# Side-chain preferences of a minibinder for a molybdopterin synthase sulfur carrier subunit

The target is the molybdopterin synthase sulfur carrier subunit from an unclassified Candidatus Bathyarchaeota: MGKVKVKFFSHLRYATGMKETDMEIDDGEMLIKLIERLIQKFGSNFEDRIKDKETGTLAPFLIMVGQEEISSVNGDLNHRLSNGDVVSLLDPVGGG

The starting design is an 88-residue minibinder: GPLEVVSRLIREVEDDKARAALLFVRAYMRLIREYGGGLSDERAEREFKIFLNDALDDIPEFAEYVEKNGLYDLLVELNMEVAREAAQ

The site centres on nonpolar strand residues of the target, Phe9, Leu62, Met64 and Leu90, adjoined by loops bearing Pro60, Pro92 and Val93. Its polar rim includes target Lys7, Ser10, His11, Arg13, Gln67 and Glu69. The binder covers this surface with helices 2 and 3.

All structures and effects described here are computed, and none rests on a binding measurement. Each trial mutates the template, meaning the best design so far, and is compared with it. Residues belong to the binder unless assigned to the target.

## The strand surface and its borders

Trial 1 combines p.Tyr35Met, p.Ile50Val, p.Phe51Tyr and p.Asp54Leu, and gives a large predicted loss. In helix 3, Asp54 forms a salt bridge with target Arg13 and a hydrogen bond to the backbone of target Ser10. Leucine can make neither, which plausibly outweighs the new contacts of Met35 with target Val93 and Tyr51 with target Phe9.

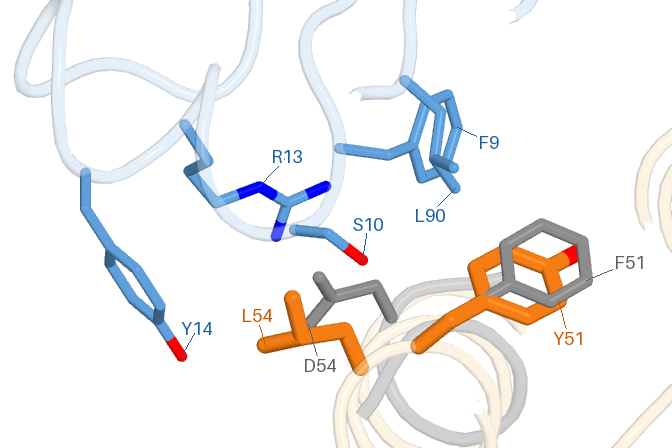
Mutations p.Asp54Leu and p.Phe51Tyr, with old side chains in gray, new ones in orange, and target Phe9, Ser10, Arg13 and Leu90 in blue. Dashes in these pictures mark polar contacts in a single prediction; some don't hold up in repeat predictions, and the text doesn't count them.

Trial 2 makes p.Phe24Met in helix 2, which is predicted to strengthen binding and becomes the template. Phenylalanine lies against target Phe9, Leu62, Met64 and Ser88, whereas methionine keeps only Phe9 and Leu62 of that group. Contacts alone do not explain the gain, although a flexible chain may fit the strands with less strain than a ring.

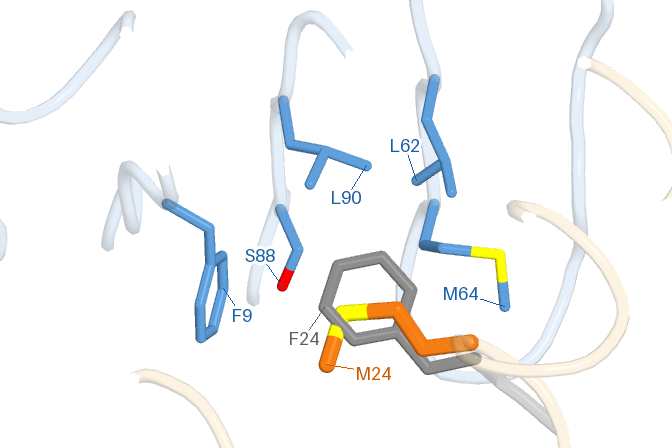
Mutation p.Phe24Met among target Phe9, Leu62, Met64, Ser88 and Leu90.

In trial 3, p.Met24Arg, p.Ala27Trp, p.Arg30Gln and p.Arg43His together score far below the template. The binder can no longer be placed reliably. Possible causes include a charge facing target Phe9 and Leu62, a bulky ring replacing the small Ala27, and removal of the Arg30 salt bridge to target Glu69.

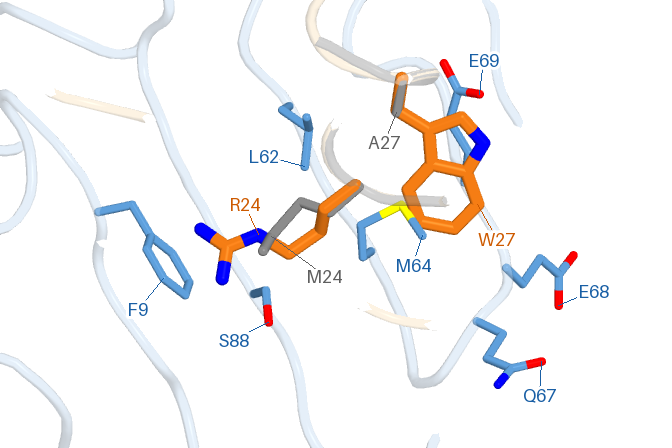
Mutations p.Ala27Trp and p.Met24Arg, laid onto the earlier design's pose, beside target Phe9, Leu62, Met64 and Glu69.

## The proline loops and the polar rim

Trial 4 introduces p.Gly36Met in the loop after helix 2, with essentially no predicted change. Unlike glycine, methionine reaches target Val93, and Ile32, Tyr35 and Leu39 also gain contacts, while Ala20 leaves target Gln67. A broader interface is thus not necessarily a better one, and the mutation is not kept.

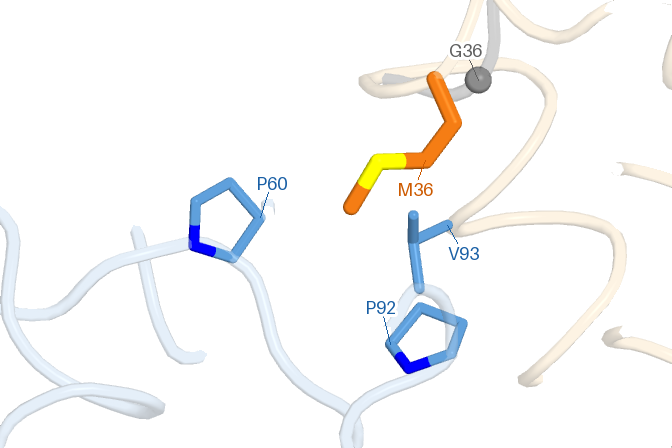
Mutation p.Gly36Met near target Pro60, Pro92 and Val93.

Trial 5 joins p.Leu23Ile, p.Leu31Phe, p.Gly36Met and p.Asp58Ser for a predicted gain, and all four enter the template. Ile23 adds contact with target Met64, Phe31 extends to target Pro60, and Met36 again meets target Val93. Asp58 pairs with target Lys7 but lies near the like-charged target Glu20. Neutral Ser58 instead makes a backbone hydrogen bond with target Lys7, touches target Phe9 and hydrogen-bonds to target Arg13. Fuller packing and reduced repulsion may both contribute, but the trial cannot apportion credit.

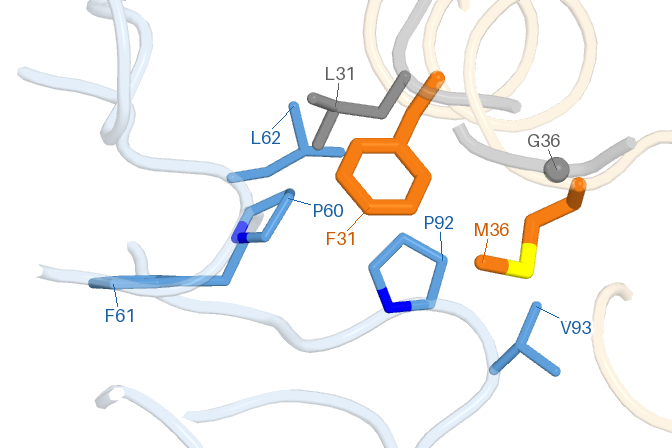
Mutations p.Leu31Phe and p.Gly36Met with target Pro60, Phe61, Leu62, Pro92 and Val93.

Trial 6, comprising p.Arg19Ile, p.Ala20Asp, p.Tyr28Ile and p.Glu47Asp, is strongly disfavored by the calculation. Glu47 hydrogen-bonds to target His11, whereas the shorter aspartate bonds to the backbone of target Gly94. Ile19 only grazes target Gln67, although Asp20 gains a hydrogen bond there, and Ile28 retains the tyrosine's partners. The lost histidine bond is one plausible cause.

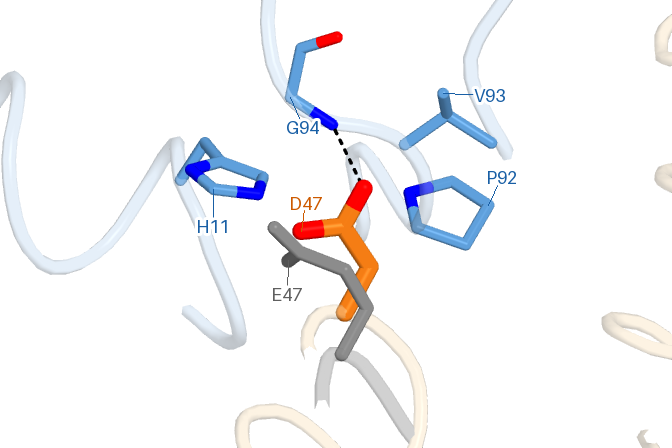
Mutation p.Glu47Asp beside target His11, Pro92, Val93 and Gly94.

With p.Ile50Val alone, trial 7 scores about level with the template, which is retained. Both side chains merely brush target Ser10 and Tyr14 from helix 3, so the slightly smaller valine probably has little packing to lose.

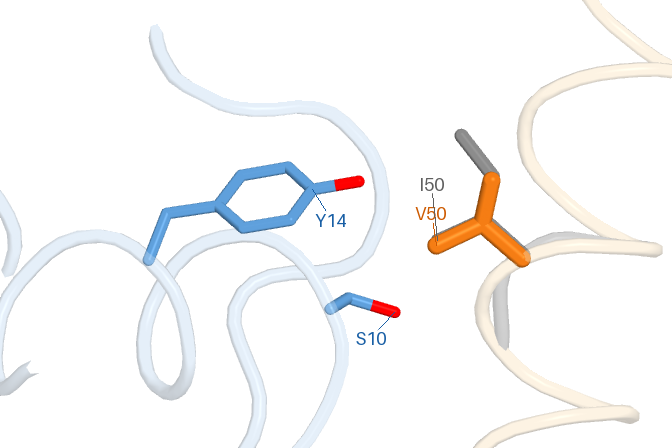
Mutation p.Ile50Val near target Ser10 and Tyr14.

Trial 8 applies p.Ala20Glu, p.Phe31Tyr, p.Ile50Tyr and p.Ala55Val, and is predicted to weaken binding. Tyr31 and Tyr50 gain hydrogen bonds to the target backbone at Pro60 and Ser10, respectively. However, position 31 loses target Phe61, Tyr28 loses target Leu90, and Ser58 loses its backbone bond with target Lys7. Hydroxyls must shed water to enter an interface, so their new bonds may not repay the disturbed packing.

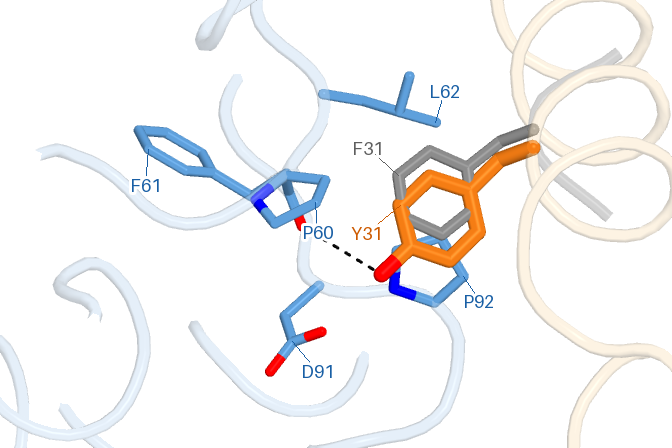
Mutation p.Phe31Tyr among target Pro60, Phe61, Leu62 and Pro92.

The single mutation of trial 9, p.Tyr28Glu, produces a predicted loss. Tyr28 in helix 2 spans target Leu90 and Pro92, but glutamate holds only the proline. Phe31 also leaves target Phe61, and Asp16 loses its backbone bond with target Gln67. A carboxylate appears to be a poor cover for this nonpolar patch.

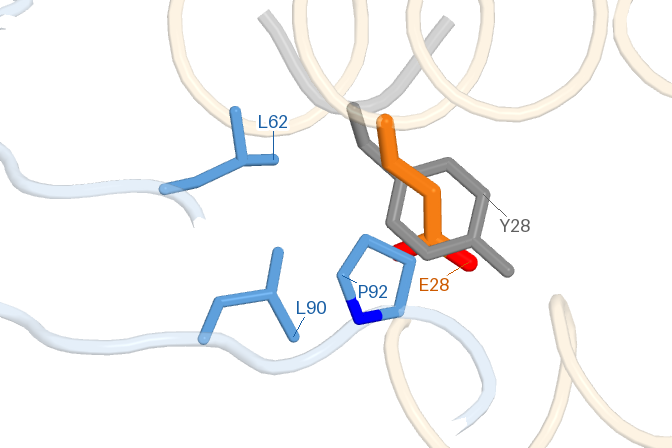
Mutation p.Tyr28Glu with target Leu62, Leu90 and Pro92.

In trial 10, the design bearing p.Tyr35Arg, p.Arg43Gln, p.Ile50Arg and p.Ser58Asp scores below the template. Asp58 regains the salt bridge to target Lys7, but gives up the serine's hydrogen bonds and again approaches target Glu20. Arg50 bonds to target Tyr14, while Asp54 loses its bond to target Ser10. These exchanges along the rim seem unfavorable on balance.

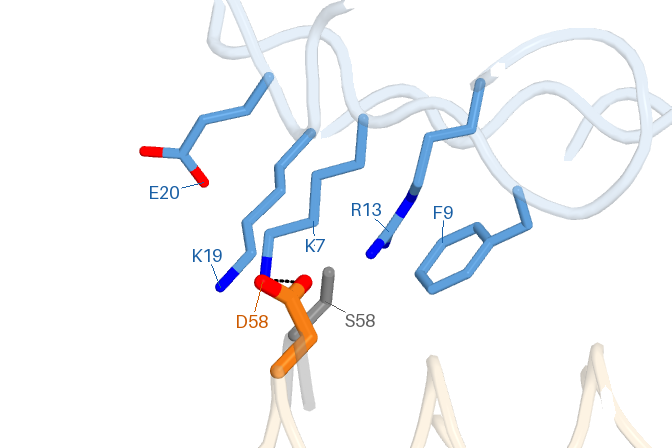
Mutation p.Ser58Asp among target Lys7, Phe9, Arg13, Lys19 and Glu20.

Trial 11 brings together p.Asp16Asn, p.Tyr28Met, p.Phe31Leu and p.Ile50Leu, a combination disfavored by the calculation. Met28 keeps only target Leu90, and Leu31 only target Pro92. Leu50 settles against target Ser10, His11 and Tyr14, but this apparently cannot replace the coverage that the aromatic rings give the proline loops.

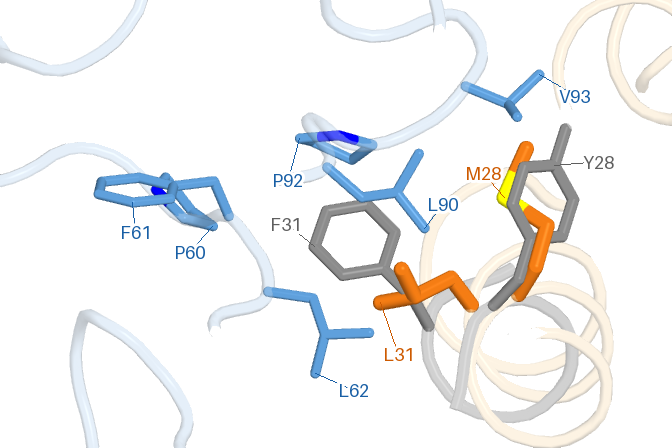
Mutations p.Phe31Leu and p.Tyr28Met with target Pro60, Phe61, Leu62, Leu90 and Pro92.

For trial 12, p.Phe31Met, p.Tyr35Glu, p.Glu47Ser and p.Phe51Tyr yield a large predicted loss. Met31 misses target Phe61, Glu35 scarcely reaches target Pro60, and Ser47 lacks the glutamate's interactions with target His11 and Val93. Tyr51 adds target Phe9, but the losses in packing and hydrogen bonding probably dominate.

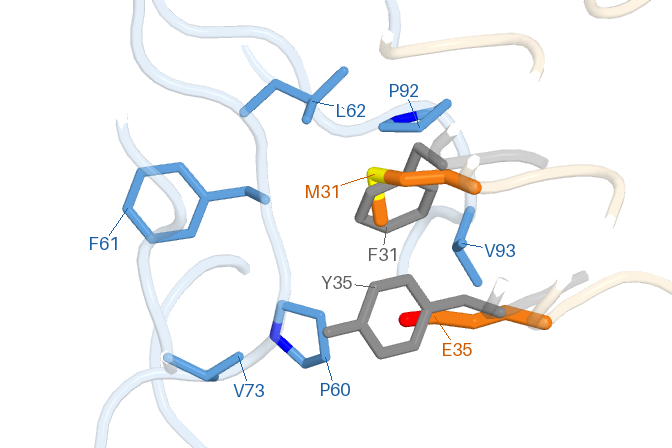
Mutations p.Phe31Met and p.Tyr35Glu near target Pro60, Phe61, Leu62, Pro92 and Val93.

Trial 13 makes only p.Glu47Val and is predicted to weaken binding greatly. Valine neither bonds to target His11 nor rests on target Val93, retaining just a glancing contact with target Pro92. Arg19 and Ala55 also lose contacts. This isolates position 47 in helix 3 as important, and suggests that its shortening contributes in trials 6 and 12. Both reach and a hydrogen-bonding tip seem to be needed.

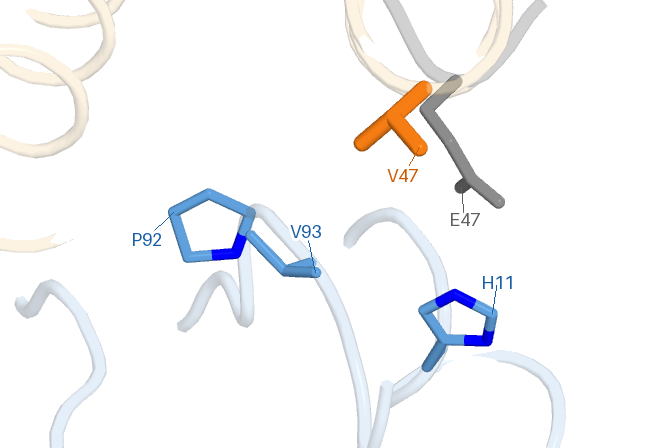
Mutation p.Glu47Val beside target His11, Pro92 and Val93.

## The contact faces of helices 2 and 3

Trial 14 carries p.Ala27Arg, p.Tyr28His, p.Asp57Asn and p.Ser58Thr, and scores far below the template. No dependable binding geometry emerges. As in trial 3, a large residue replaces Ala27, which sits against target Leu62 and Glu69, so crowding is a reasonable but unisolated explanation. Asn57 also lacks the charge that pairs Asp57 with target Arg13 and Lys19.

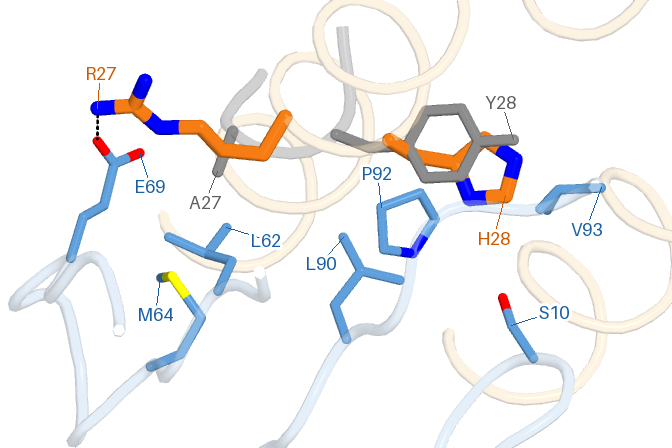
Mutations p.Ala27Arg and p.Tyr28His with target Leu62, Met64, Glu69, Leu90 and Pro92.

In trial 15, p.Ile23Leu, p.Met24Phe, p.Asp41Glu and p.Ser58Asp lead to a predicted loss. Relative to Met24, the ring adds target Leu62 and Ser88, while Leu23 loses target Met64 and Asp58 returns a negative charge near target Glu20. Position 41 makes no lasting contact with either side chain. The result agrees with the preference for methionine in trial 2, although the other reversions may share responsibility.

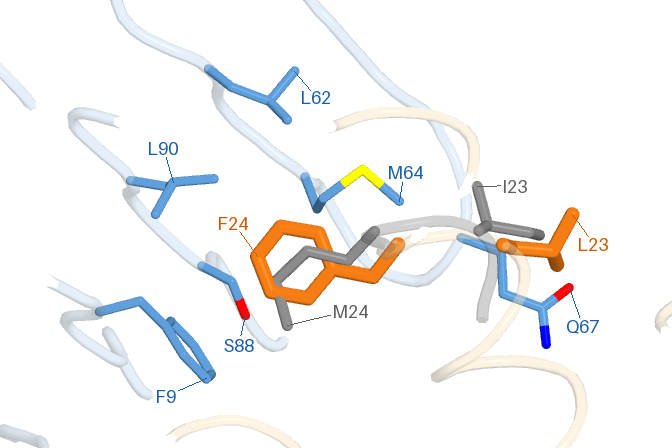
Mutations p.Met24Phe and p.Ile23Leu among target Phe9, Leu62, Met64, Gln67, Ser88 and Leu90.

Trial 16 combines p.Asp16Asn, p.Ile23Phe, p.Phe31Trp and p.Arg43Lys, and the calculation disfavors it. Despite their size, Phe23 loses target Met64 and Trp31 loses target Phe61. Position 16 also gives up its backbone bond with target Gln67. Shape may matter more than bulk along this face of helix 2.

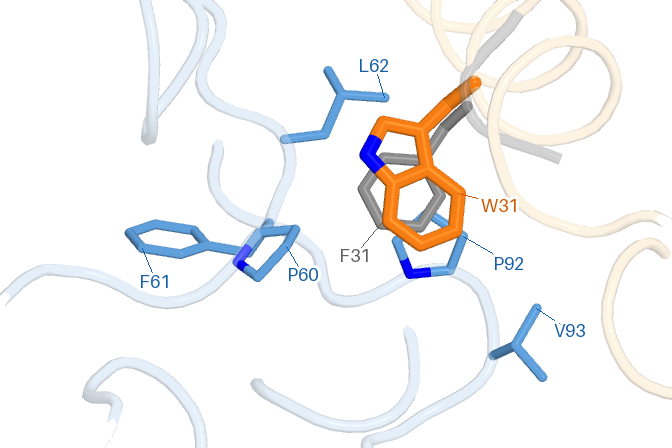
Mutation p.Phe31Trp beside target Pro60, Phe61, Leu62 and Pro92.

The mutations of trial 17, p.Phe51Tyr, p.Asp54Thr, p.Ala55Glu and p.Ile59Met, bring a large predicted loss. Thr54 bonds to target Tyr14 but forfeits the salt bridge to target Arg13 and the bond to target Ser10. Glu55 pairs with that arginine instead, while placing a charge beside target Phe9, and Asp16, Arg19 and Ala20 release target Gln67. Losing Asp54 is a likely cause, as in trial 1, although both trials also contain Tyr51.

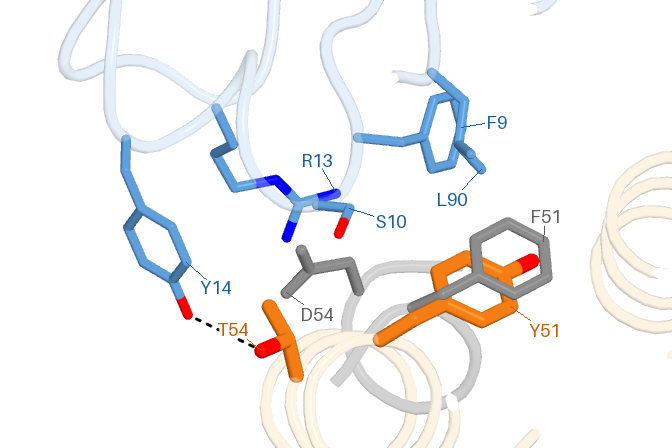
Mutations p.Asp54Thr and p.Phe51Tyr with target Phe9, Ser10, Arg13, Tyr14 and Leu90.

Trial 18 tests p.Ile23Leu alone and leaves predicted binding about unchanged, so Ile23 stays. Leucine keeps target Gln67 but loses target Met64, a contact that therefore seems dispensable. Together with trial 4, this points toward Phe31 or Ser58 as the source of the gain in trial 5, without excluding a cooperative effect.

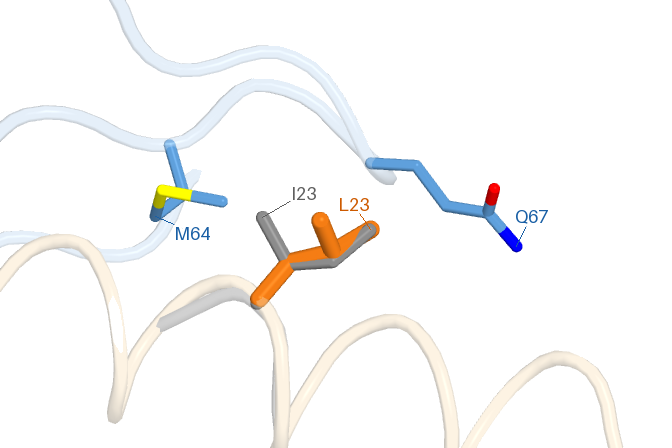
Mutation p.Ile23Leu near target Met64 and Gln67.

In trial 19, p.Ala20Ile, p.Met24Ser, p.Phe31Ile and p.Tyr35Val are together predicted to weaken binding sharply. Ser24 only skims the strands, Ile31 loses target Pro60 and Phe61, and Val35 has no stable partner. Ile20 adds target Gly66, probably too little to offset the thinner nonpolar coverage along helix 2.

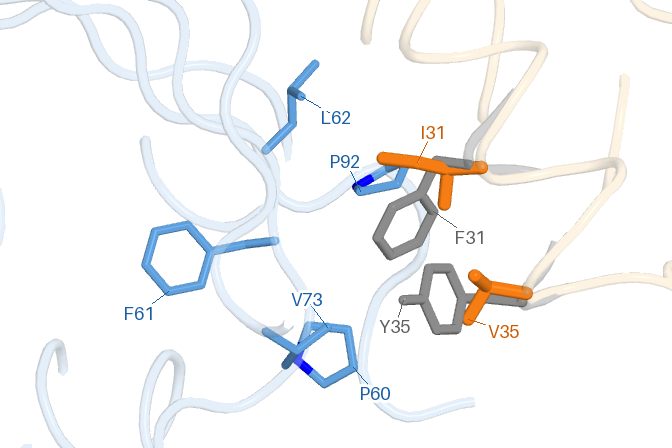
Mutations p.Phe31Ile and p.Tyr35Val with target Pro60, Phe61, Leu62, Val73 and Pro92.

## The interface as a whole

The best design is that of trial 5, which scores far above the start and carries p.Leu23Ile, p.Phe24Met, p.Leu31Phe, p.Gly36Met and p.Asp58Ser.

Its sequence is: GPLEVVSRLIREVEDDKARAALIMVRAYMRFIREYMGGLSDERAEREFKIFLNDALDSIPEFAEYVEKNGLYDLLVELNMEVAREAAQ

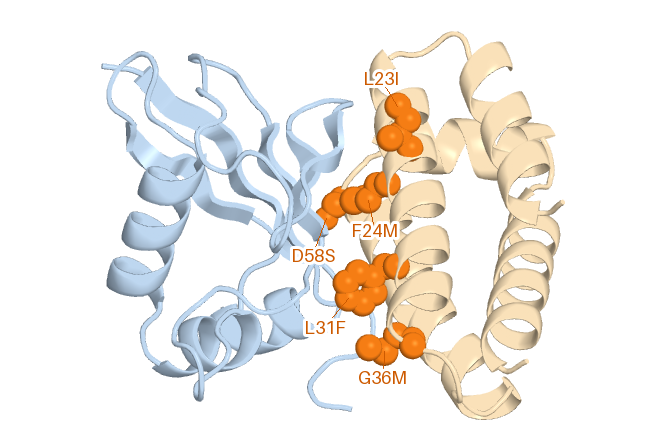
The whole final complex, with the target in pale blue, the binder in pale orange and side chains that differ from the start as orange spheres.

On helix 2, the predictions favor a closely fitted nonpolar face: flexible Met24 over target Phe9, Met64 and Leu90, small Ala27 against target Leu62, and aromatic Tyr28, Phe31 and Tyr35 across the proline loops. Arg30 supplies a flanking salt bridge to target Glu69. On helix 3, they favor Glu47 reaching target His11, Phe51 on target Leu90, Asp54 engaging target Ser10 and Arg13, Asp57 facing target Arg13 and Lys19, and a small neutral Ser58. Single mutations support the preferences at positions 24, 28 and 47, while the rest are inferred from combinations. The individual exchanges tried at 23, 36 and 50 matter little.

The calculation disfavors designs that put charge on the nonpolar centre, enlarge position 27, trade Phe31 for a smaller, larger or more polar side chain, or replace the acids at 47 and 54. Extra contacts at the margins are not predicted to compensate for disturbing the central packing or these polar anchors.